The target is the Fe-S cluster assembly protein HesB.

Target sequence: MLTLTENASMAVKSIVEQVPDAPQGGLRIRDTGSAETGFELGVSPQPETTDAVVEVEGARVFLDAGAALALDDKILDAQMEQDGSVRFALAVQG

Starting antibody Fv, numbered sequentially along each chain: VH: EVTLKESGPALVKPTQTLTLTCTFSGFSDEYTISIDGWIRQPPGKALEWLANIAGKNYKRYNPSLKNRLTISKDTSKNQVVLTMTNMDPVDTATYYCARLGMFGGGVWGQGTMVTVSS VL: DIQMTQSPSSLSASVGDRVTITCLASEDIDNYLAWYQQKPGKAPKLLIYAASNLQSGVPSRFSGSGSGTDYTLTISSLQPEDFATYYCQQYLSGTSTFGGGTKVEIK

Predicted complex (target, then binder):
Amino acid sequence: MLTLTENASMAVKSIVEQVPDAPQGGLRIRDTGSAETGFELGVSPQPETTDAVVEVEGARVFLDAGAALALDDKILDAQMEQDGSVRFALAVQG
Amino acid sequence: EVTLKESGPALVKPTQTLTLTCTFSGFSDEYTISIDGWIRQPPGKALEWLANIAGKNYKRYNPSLKNRLTISKDTSKNQVVLTMTNMDPVDTATYYCARLGMFGGGVWGQGTMVTVSS
Amino acid sequence: DIQMTQSPSSLSASVGDRVTITCLASEDIDNYLAWYQQKPGKAPKLLIYAASNLQSGVPSRFSGSGSGTDYTLTISSLQPEDFATYYCQQYLSGTSTFGGGTKVEIK
């Protein structure tokens, strides 16, 4: 199962706070099926019916079927950028 | 370093639709989430928020203008686009795009003046 | 939606004076408040984020304080380059609401 660093959990919670009409909101990760682009990350007000849901202390990550399989042994990390954006990264478990 | 630049018409006639494009320069990838938005300022008046987009599809609008506004983001072109329908002379303003910091930071464009007159 | 009431709308002060500007939110915004400086013909410049954090490169004479609904920007010793209009902004819940602005004029 995908795990989150503390920075990733904080980042996901902050993004969800920007979605006040969706108390079940989170970060959605979609497998694009392309090795070049890999995964697509977005803000979602709710999971799709077939999504896997990872929830840690109020941080919700929704994974489509392909992402759930591919990321089962990965760690989601995040870094806050100077321009105010958040950059996510995927790492092997350690 | 990320910079922003607004582009679009300087003059619009009443009732026409305004389309503004904000182009982000600098490196970006698909693992980056940001909150980007549009703010306007009529000459000599206060800043007025118009719309925000989180990521590429989660949108929020100023409630007093929501029926007139559409925001979208094309991450492949590094662009955020605003449309505003039924323009009126009272909509004459400088229009800014901005990336809003969730944990500090952020960046604003230089702004573009849009005049609405016959 | 969240309303921001900024006061005063304008003030005149001398170089070296301590200047205080306040913003009141219509509901608790949990320190999701920013302060901006804007000079004529320029885009706003971020001074303070998260109510009290000084943005990199901003002089230490600027400070922010407050919590809940009541927030304050303080300039401890006004300088000639501080002539500008100041805005607060709440950024809770994916929206943005600006205060009406405070024009600071140097005597």

Every structure and every change in binding described here comes from prediction, not measurement.

## Round 1: VH Ala54

Q: What does mutating VH alanine 54 to leucine, in CDR-H2, do?

A: It is predicted to boost binding greatly. Alanine makes no stable contact, whereas the longer leucine reaches target Val43. This hydrophobic contact probably outweighs the backbone hydrogen bonds that VH Gly106 loses with target Gln82 and Asp83. The variant becomes the template, the best design so far, on which later mutations are made.

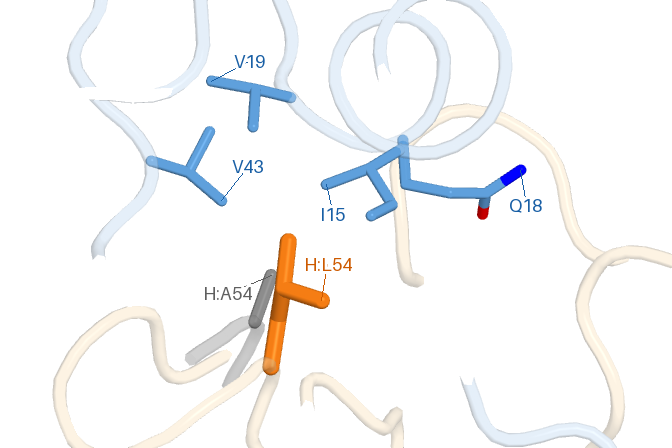
VH alanine 54 to leucine, with the old side chain gray, the new one orange, and target Ile15, Gln18, Val19 and Val43 blue. Here and below, any dashes link polar atoms that lie close in one sampled model; only those that persist from model to model count as bonds in the text.

## Round 2: VH Ser34, Tyr58 and Gly105

Q: What about VH serine 34 to arginine, tyrosine 58 to arginine and glycine 105 to aspartate together?

A: The variant ranks far lower than the template and is dropped. In the template, Ser34 rests against target Ser85, Tyr58 covers target Val19 and Pro20, and Gly105 grazes the surface. The variant cannot be placed reliably, so contacts cannot show which new charge is responsible.

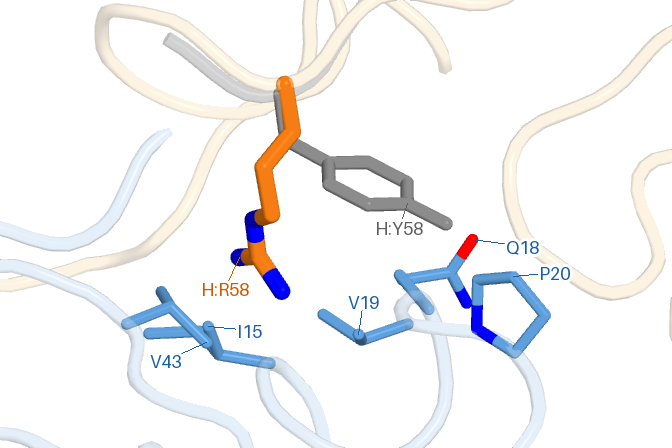
VH tyrosine 58 to arginine, laid onto the template's pose, near target Val19, Pro20 and Val43.

## Round 3: VH Ile33

Q: How does VH isoleucine 33 to phenylalanine, in CDR-H1, fare?

A: Predicted binding is about the same, and the template keeps isoleucine. Both residues contact target Ile15 and form a backbone hydrogen bond with target Val86, though phenylalanine loses the contact with target Phe88. A backbone bond needs no particular side chain, which may explain the tolerance.

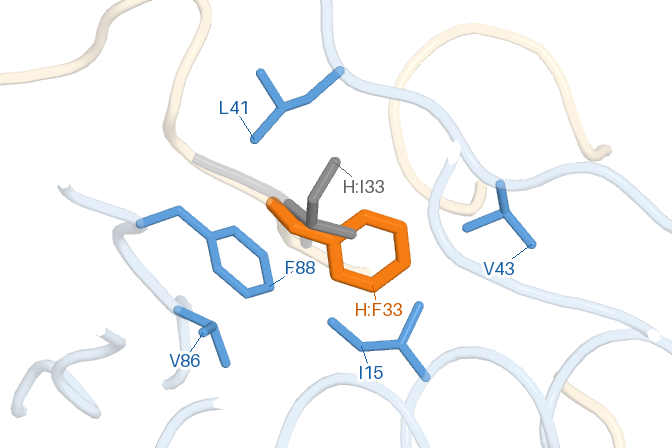
VH isoleucine 33 to phenylalanine among target Ile15, Leu41, Val86 and Phe88.

## Round 4: VL Tyr91

Q: What follows from VL tyrosine 91 to proline, in CDR-L3?

A: The design ranks lower, so tyrosine stays. Either residue only brushes target Gln18, but VH Phe103 loses target Ser14 and Val86, and VH Phe27 loses target Arg87. The effect seems indirect: tyrosine may support the VH loops in a way proline cannot.

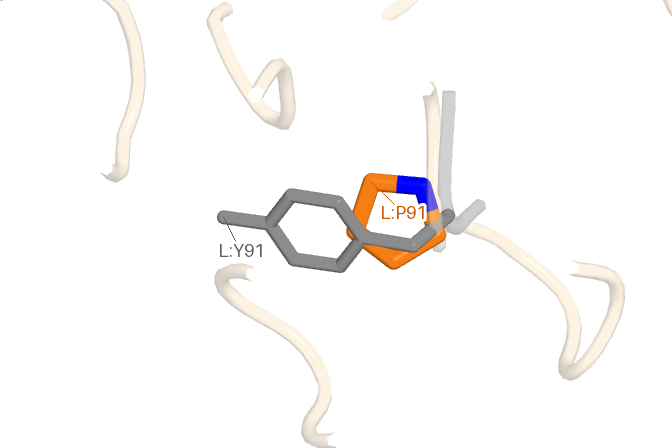
VL tyrosine 91 to proline, with the template laid onto the new pose and no target residue close enough to draw.

## Round 5: VH Thr32, Arg99 and Gly106

Q: What happens with VH threonine 32 to methionine, arginine 99 to threonine and glycine 106 to histidine?

A: The trio is predicted to diminish binding sharply and is not kept. Met32 gains contacts with target Glu81 and Arg87, while His106 finds no lasting partner. Thr99 hydrogen-bonds to the backbone of target Asp83 but cannot replace arginine's salt bridge to that residue. The lost charge pair is a plausible cause, though this round does not isolate it.

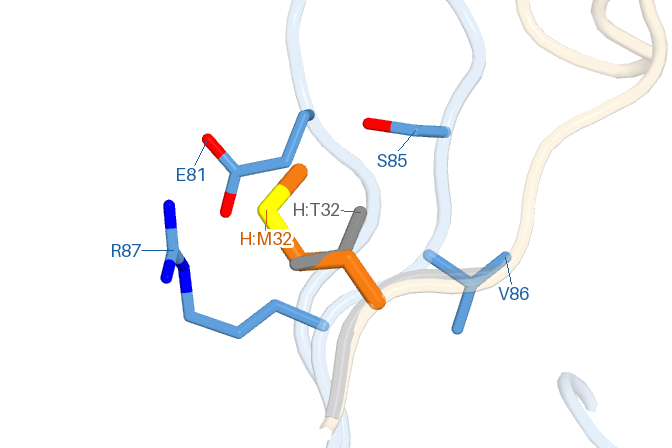
VH threonine 32 to methionine beside target Glu81, Ser85, Val86 and Arg87.

## Round 6: VH Thr32

Q: And VH threonine 32 to tryptophan alone?

A: It ranks far lower, and threonine remains. Thr32 lies lightly against the target strand from Ser85 to Arg87. No dependable structure emerges for the variant, but a bulky ring may disturb the backbone pairing of its neighbours, VH Tyr31 and Ile33, with the target.

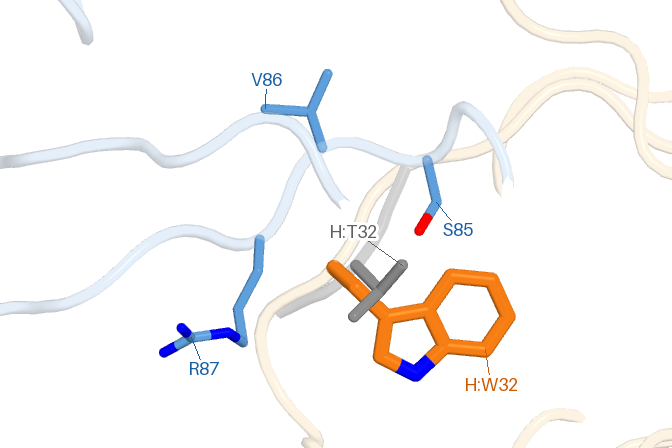
VH threonine 32 to tryptophan beside target Ser85, Val86 and Arg87.

## Round 7: VH Gly105, VL Ser93 and Gly94

Q: How does VH glycine 105 to tyrosine combine with VL serine 93 to phenylalanine and VL glycine 94 to serine?

A: Together they are predicted to diminish binding, leaving the template unchanged. Ser94 adds hydrogen bonding to target Gln18, Phe93 meets target Pro20 as serine does, and Tyr105 holds no contact. Elsewhere, VH Met102 trades target Ile15 for Met80, and VH Phe103 loses target Ser14 and Val86. Disturbed CDR-H3 packing may outweigh the gains.

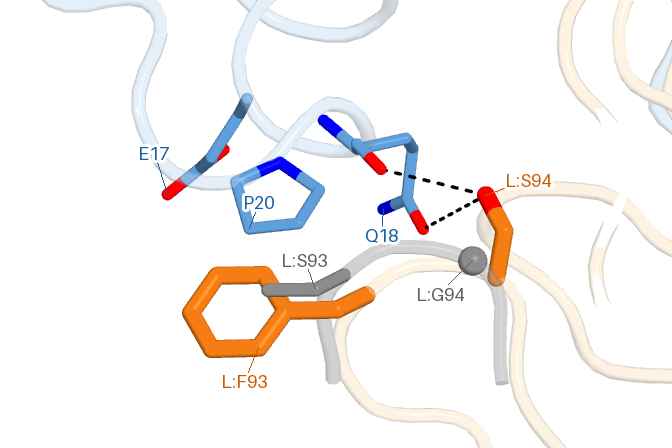
VL serine 93 to phenylalanine and glycine 94 to serine near target Glu17, Gln18 and Pro20.

## Round 8: VH Tyr31, Arg99 and Gly105

Q: What comes of VH tyrosine 31 to valine, arginine 99 to lysine and glycine 105 to asparagine?

A: This set ranks far lower and is discarded. Valine is probably too small to cover target Phe39, Leu41 and Phe88 as Tyr31 does, and lysine keeps the charge facing target Asp83 but changes its geometry. Without a trustworthy model of the complex, the cause remains uncertain.

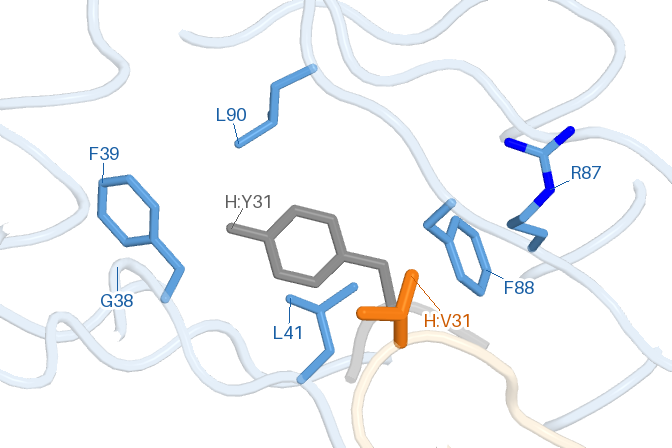
VH tyrosine 31 to valine near target Phe39, Leu41, Phe88 and Leu90.

## Round 9: VH Ile33, Gly101 and Phe103

Q: What is the effect of VH isoleucine 33 to valine, glycine 101 to aspartate and phenylalanine 103 to leucine?

A: They are predicted to diminish binding, and none is retained. Val33 preserves isoleucine's contacts, and Asp101 sits more firmly against target Gly84. However, Phe103 spans target Ala11, Ser14, Met80 and Val86, whereas leucine only skims Met80. This largely nonpolar patch may need the broad ring, although the new charge could also contribute.

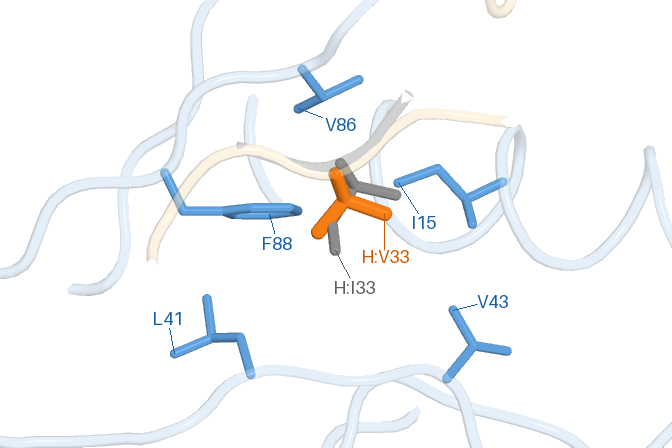
VH isoleucine 33 to valine among target Ile15, Leu41, Val86 and Phe88.

## Round 10: VH Tyr31, Thr32 and Leu54

Q: Where do VH tyrosine 31 to phenylalanine, threonine 32 to serine and leucine 54 to alanine leave the design?

A: It ranks far lower, and the template stands. There is no reliable structure to inspect. Round 1 suggests that removing leucine's contact with target Val43 is costly, but the two conservative CDR-H1 mutations may share the blame.

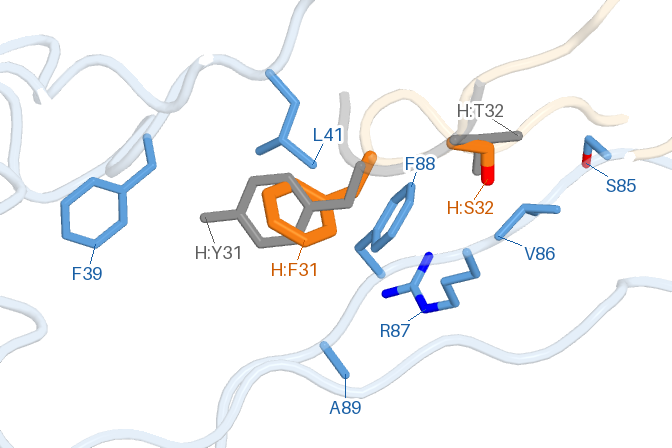
VH tyrosine 31 to phenylalanine and threonine 32 to serine near target Phe39, Leu41, Arg87 and Phe88.

## Round 11: VH Arg99

Q: What does VH arginine 99 to histidine, in CDR-H3, do by itself?

A: It is predicted to diminish binding greatly, so arginine stays. The salt bridge to target Asp83 gives way to a faint touch, and VH Val2 and Val107 also lose that aspartate. Histidine, shorter and mostly neutral, appears a poor partner for the carboxylate.

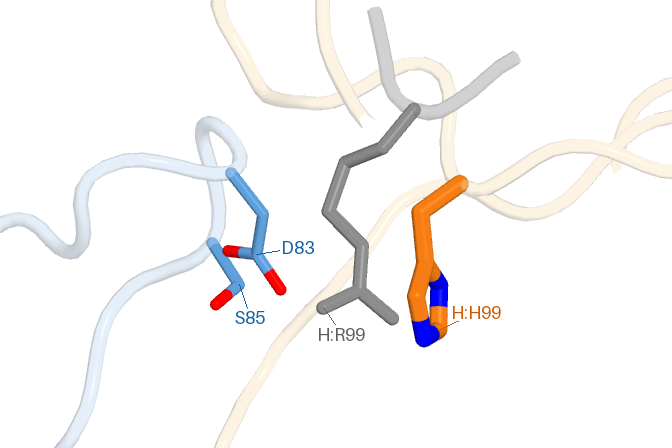
VH arginine 99 to histidine beside target Asp83 and Ser85.

## Round 12: VL Tyr32

Q: What about VL tyrosine 32 to arginine, in CDR-L1?

A: The variant ranks higher and becomes the template. A hydrogen bond to target Glu17 turns into a salt bridge, and VH Leu54 gains contact with target Gln18. Giving the glutamate a positive partner in place of a neutral hydroxyl likely explains the improvement.

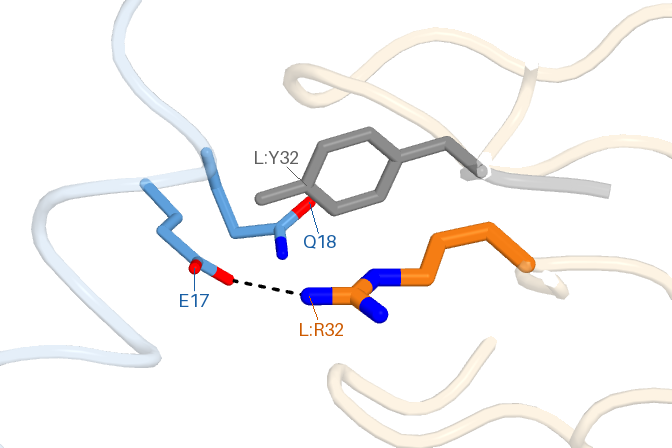
VL tyrosine 32 to arginine beside target Glu17 and Gln18.

## Round 13: VL Ser93

Q: How does VL serine 93 to tyrosine, in CDR-L3, compare?

A: It ranks about level with the template, which keeps serine. Serine is in marginal contact with target Glu17 and Gln18, while tyrosine lies against Pro20 in a target loop. Aromatic rings often pair well with proline, but this contact may be too peripheral to matter.

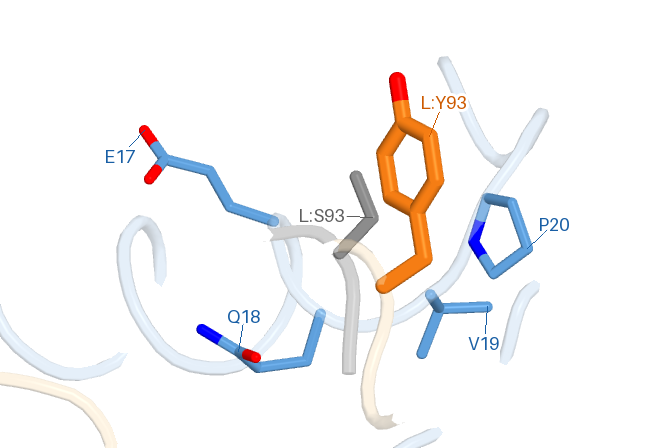
VL serine 93 to tyrosine near target Glu17, Gln18, Val19 and Pro20.

## Round 14: VH Lys56

Q: What follows from VH lysine 56 to isoleucine, in CDR-H2?

A: The mutation is predicted to diminish binding and is set aside. Lysine forms a salt bridge with target Glu40. Isoleucine, shorter and uncharged, makes no consistent contact, so it apparently gives up that attraction for nothing.

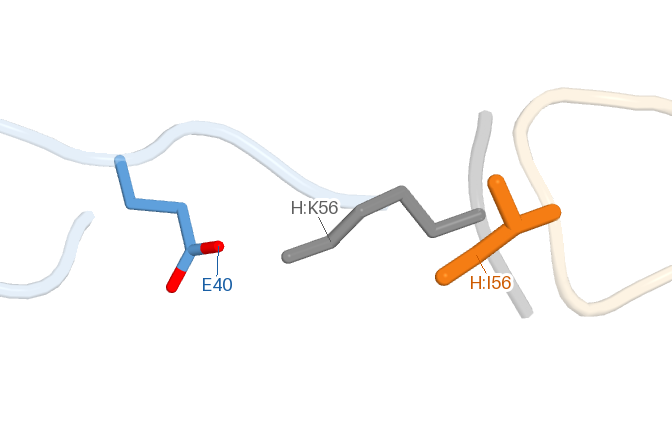
VH lysine 56 to isoleucine beside target Glu40.

## Round 15: VH Arg99

Q: How does VH arginine 99 to tyrosine fare?

A: It ranks far lower, and the template retains arginine. Tyrosine still presses against target Asp83 but forms no salt bridge. Taken with the histidine result, this suggests that the position needs a positive charge and that merely filling the space is not enough.

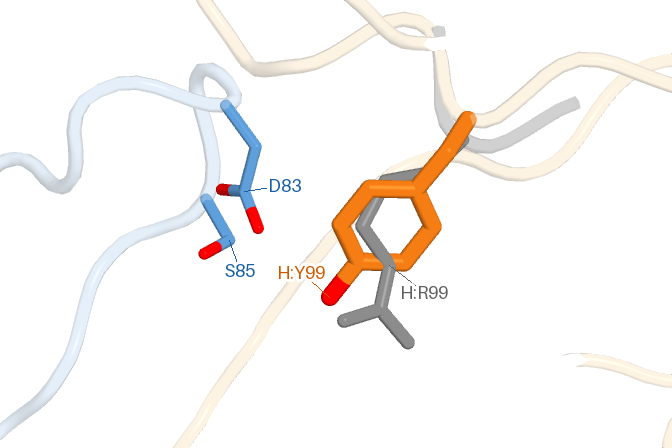
VH arginine 99 to tyrosine beside target Asp83 and Ser85.

## Round 16: VH Ile35, Lys56 and Gly106

Q: What happens with VH isoleucine 35 to methionine, lysine 56 to tyrosine and glycine 106 to serine?

A: The combination is predicted to boost binding, and all three enter the template. Tyr56 gives up the salt bridge but lies across target Arg30, Glu40, Leu41 and Gly42, hydrogen-bonds to target Arg28 and pairs its backbone with that of Leu41. Next door, VH Asn57 gains a hydrogen bond to the backbone of target Val43. Met35 keeps the contact with target Gln18, and Ser106 scarcely reaches the target. Tyrosine's broad fit on these strands is a plausible explanation, but the three effects are not separated.

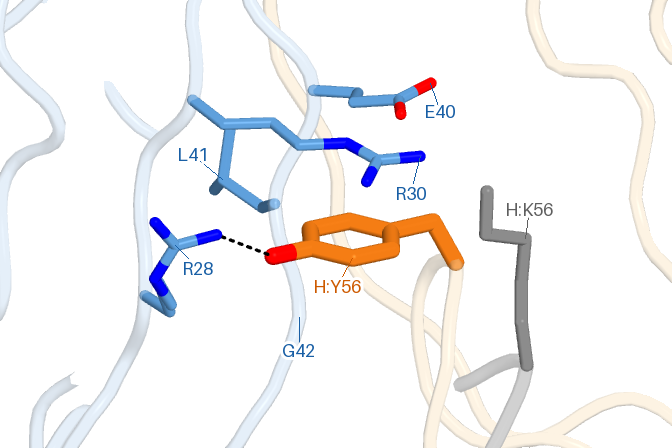
VH lysine 56 to tyrosine among target Arg28, Arg30, Glu40, Leu41 and Gly42.

## Round 17: VH Tyr56

Q: What does VH tyrosine 56 to glutamine do?

A: The design ranks lower, so tyrosine stays. Glutamine sustains none of tyrosine's contacts, and the Asn57 hydrogen bond disappears, as do contacts of VH Ile33 with target Gly42 and VH Thr75 with target Thr37. The ring seems to anchor this region in a way a flexible polar side chain cannot.

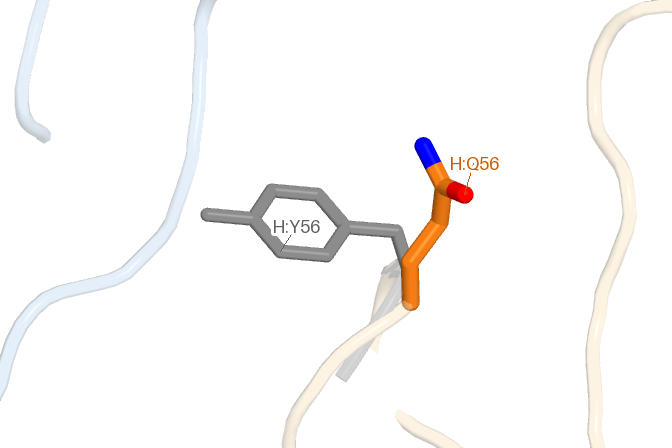
VH tyrosine 56 to glutamine, with the template laid onto the new pose and no target residue close enough to draw.

## The best design

The round 16 variant is the best overall and ranks far higher than the start. It carries VH Met35, Leu54, Tyr56 and Ser106 with VL Arg32, and its interface is predicted with confidence.

Final sequence: VH: EVTLKESGPALVKPTQTLTLTCTFSGFSDEYTISMDGWIRQPPGKALEWLANILGYNYKRYNPSLKNRLTISKDTSKNQVVLTMTNMDPVDTATYYCARLGMFGGSVWGQGTMVTVSS VL: DIQMTQSPSSLSASVGDRVTITCLASEDIDNRLAWYQQKPGKAPKLLIYAASNLQSGVPSRFSGSGSGTDYTLTISSLQPEDFATYYCQQYLSGTSTFGGGTKVEIK

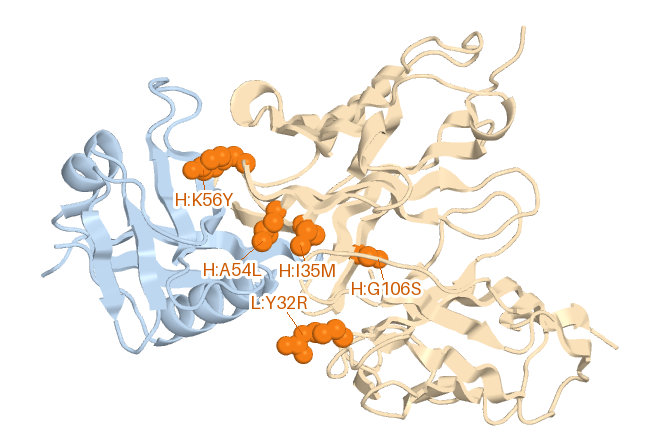
The final complex, with the target pale blue, the binder pale orange and side chains that differ from the start as orange spheres.

## What HesB wants from a binder

The predictions favor arginine at VH 99 opposite target Asp83 and at VL 32 opposite target Glu17. In CDR-H2, they favor a hydrophobic side chain at VH 54 long enough to reach target Val43, and tyrosine at VH 56 to cover the target strands around Arg28 and Leu41.

In the models, VH Tyr31 and Ile33 pair their backbones with target Phe88 and Val86, and position 33 tolerates a larger hydrophobic residue. Aromatic rings at VH 31 and 103 look worth keeping, though that evidence comes from combined mutations.

The predictions argue against uncharged residues at VH 99, tryptophan at VH 32, proline at VL 91, and side chains at VH 56 that offer neither a salt bridge nor broad packing.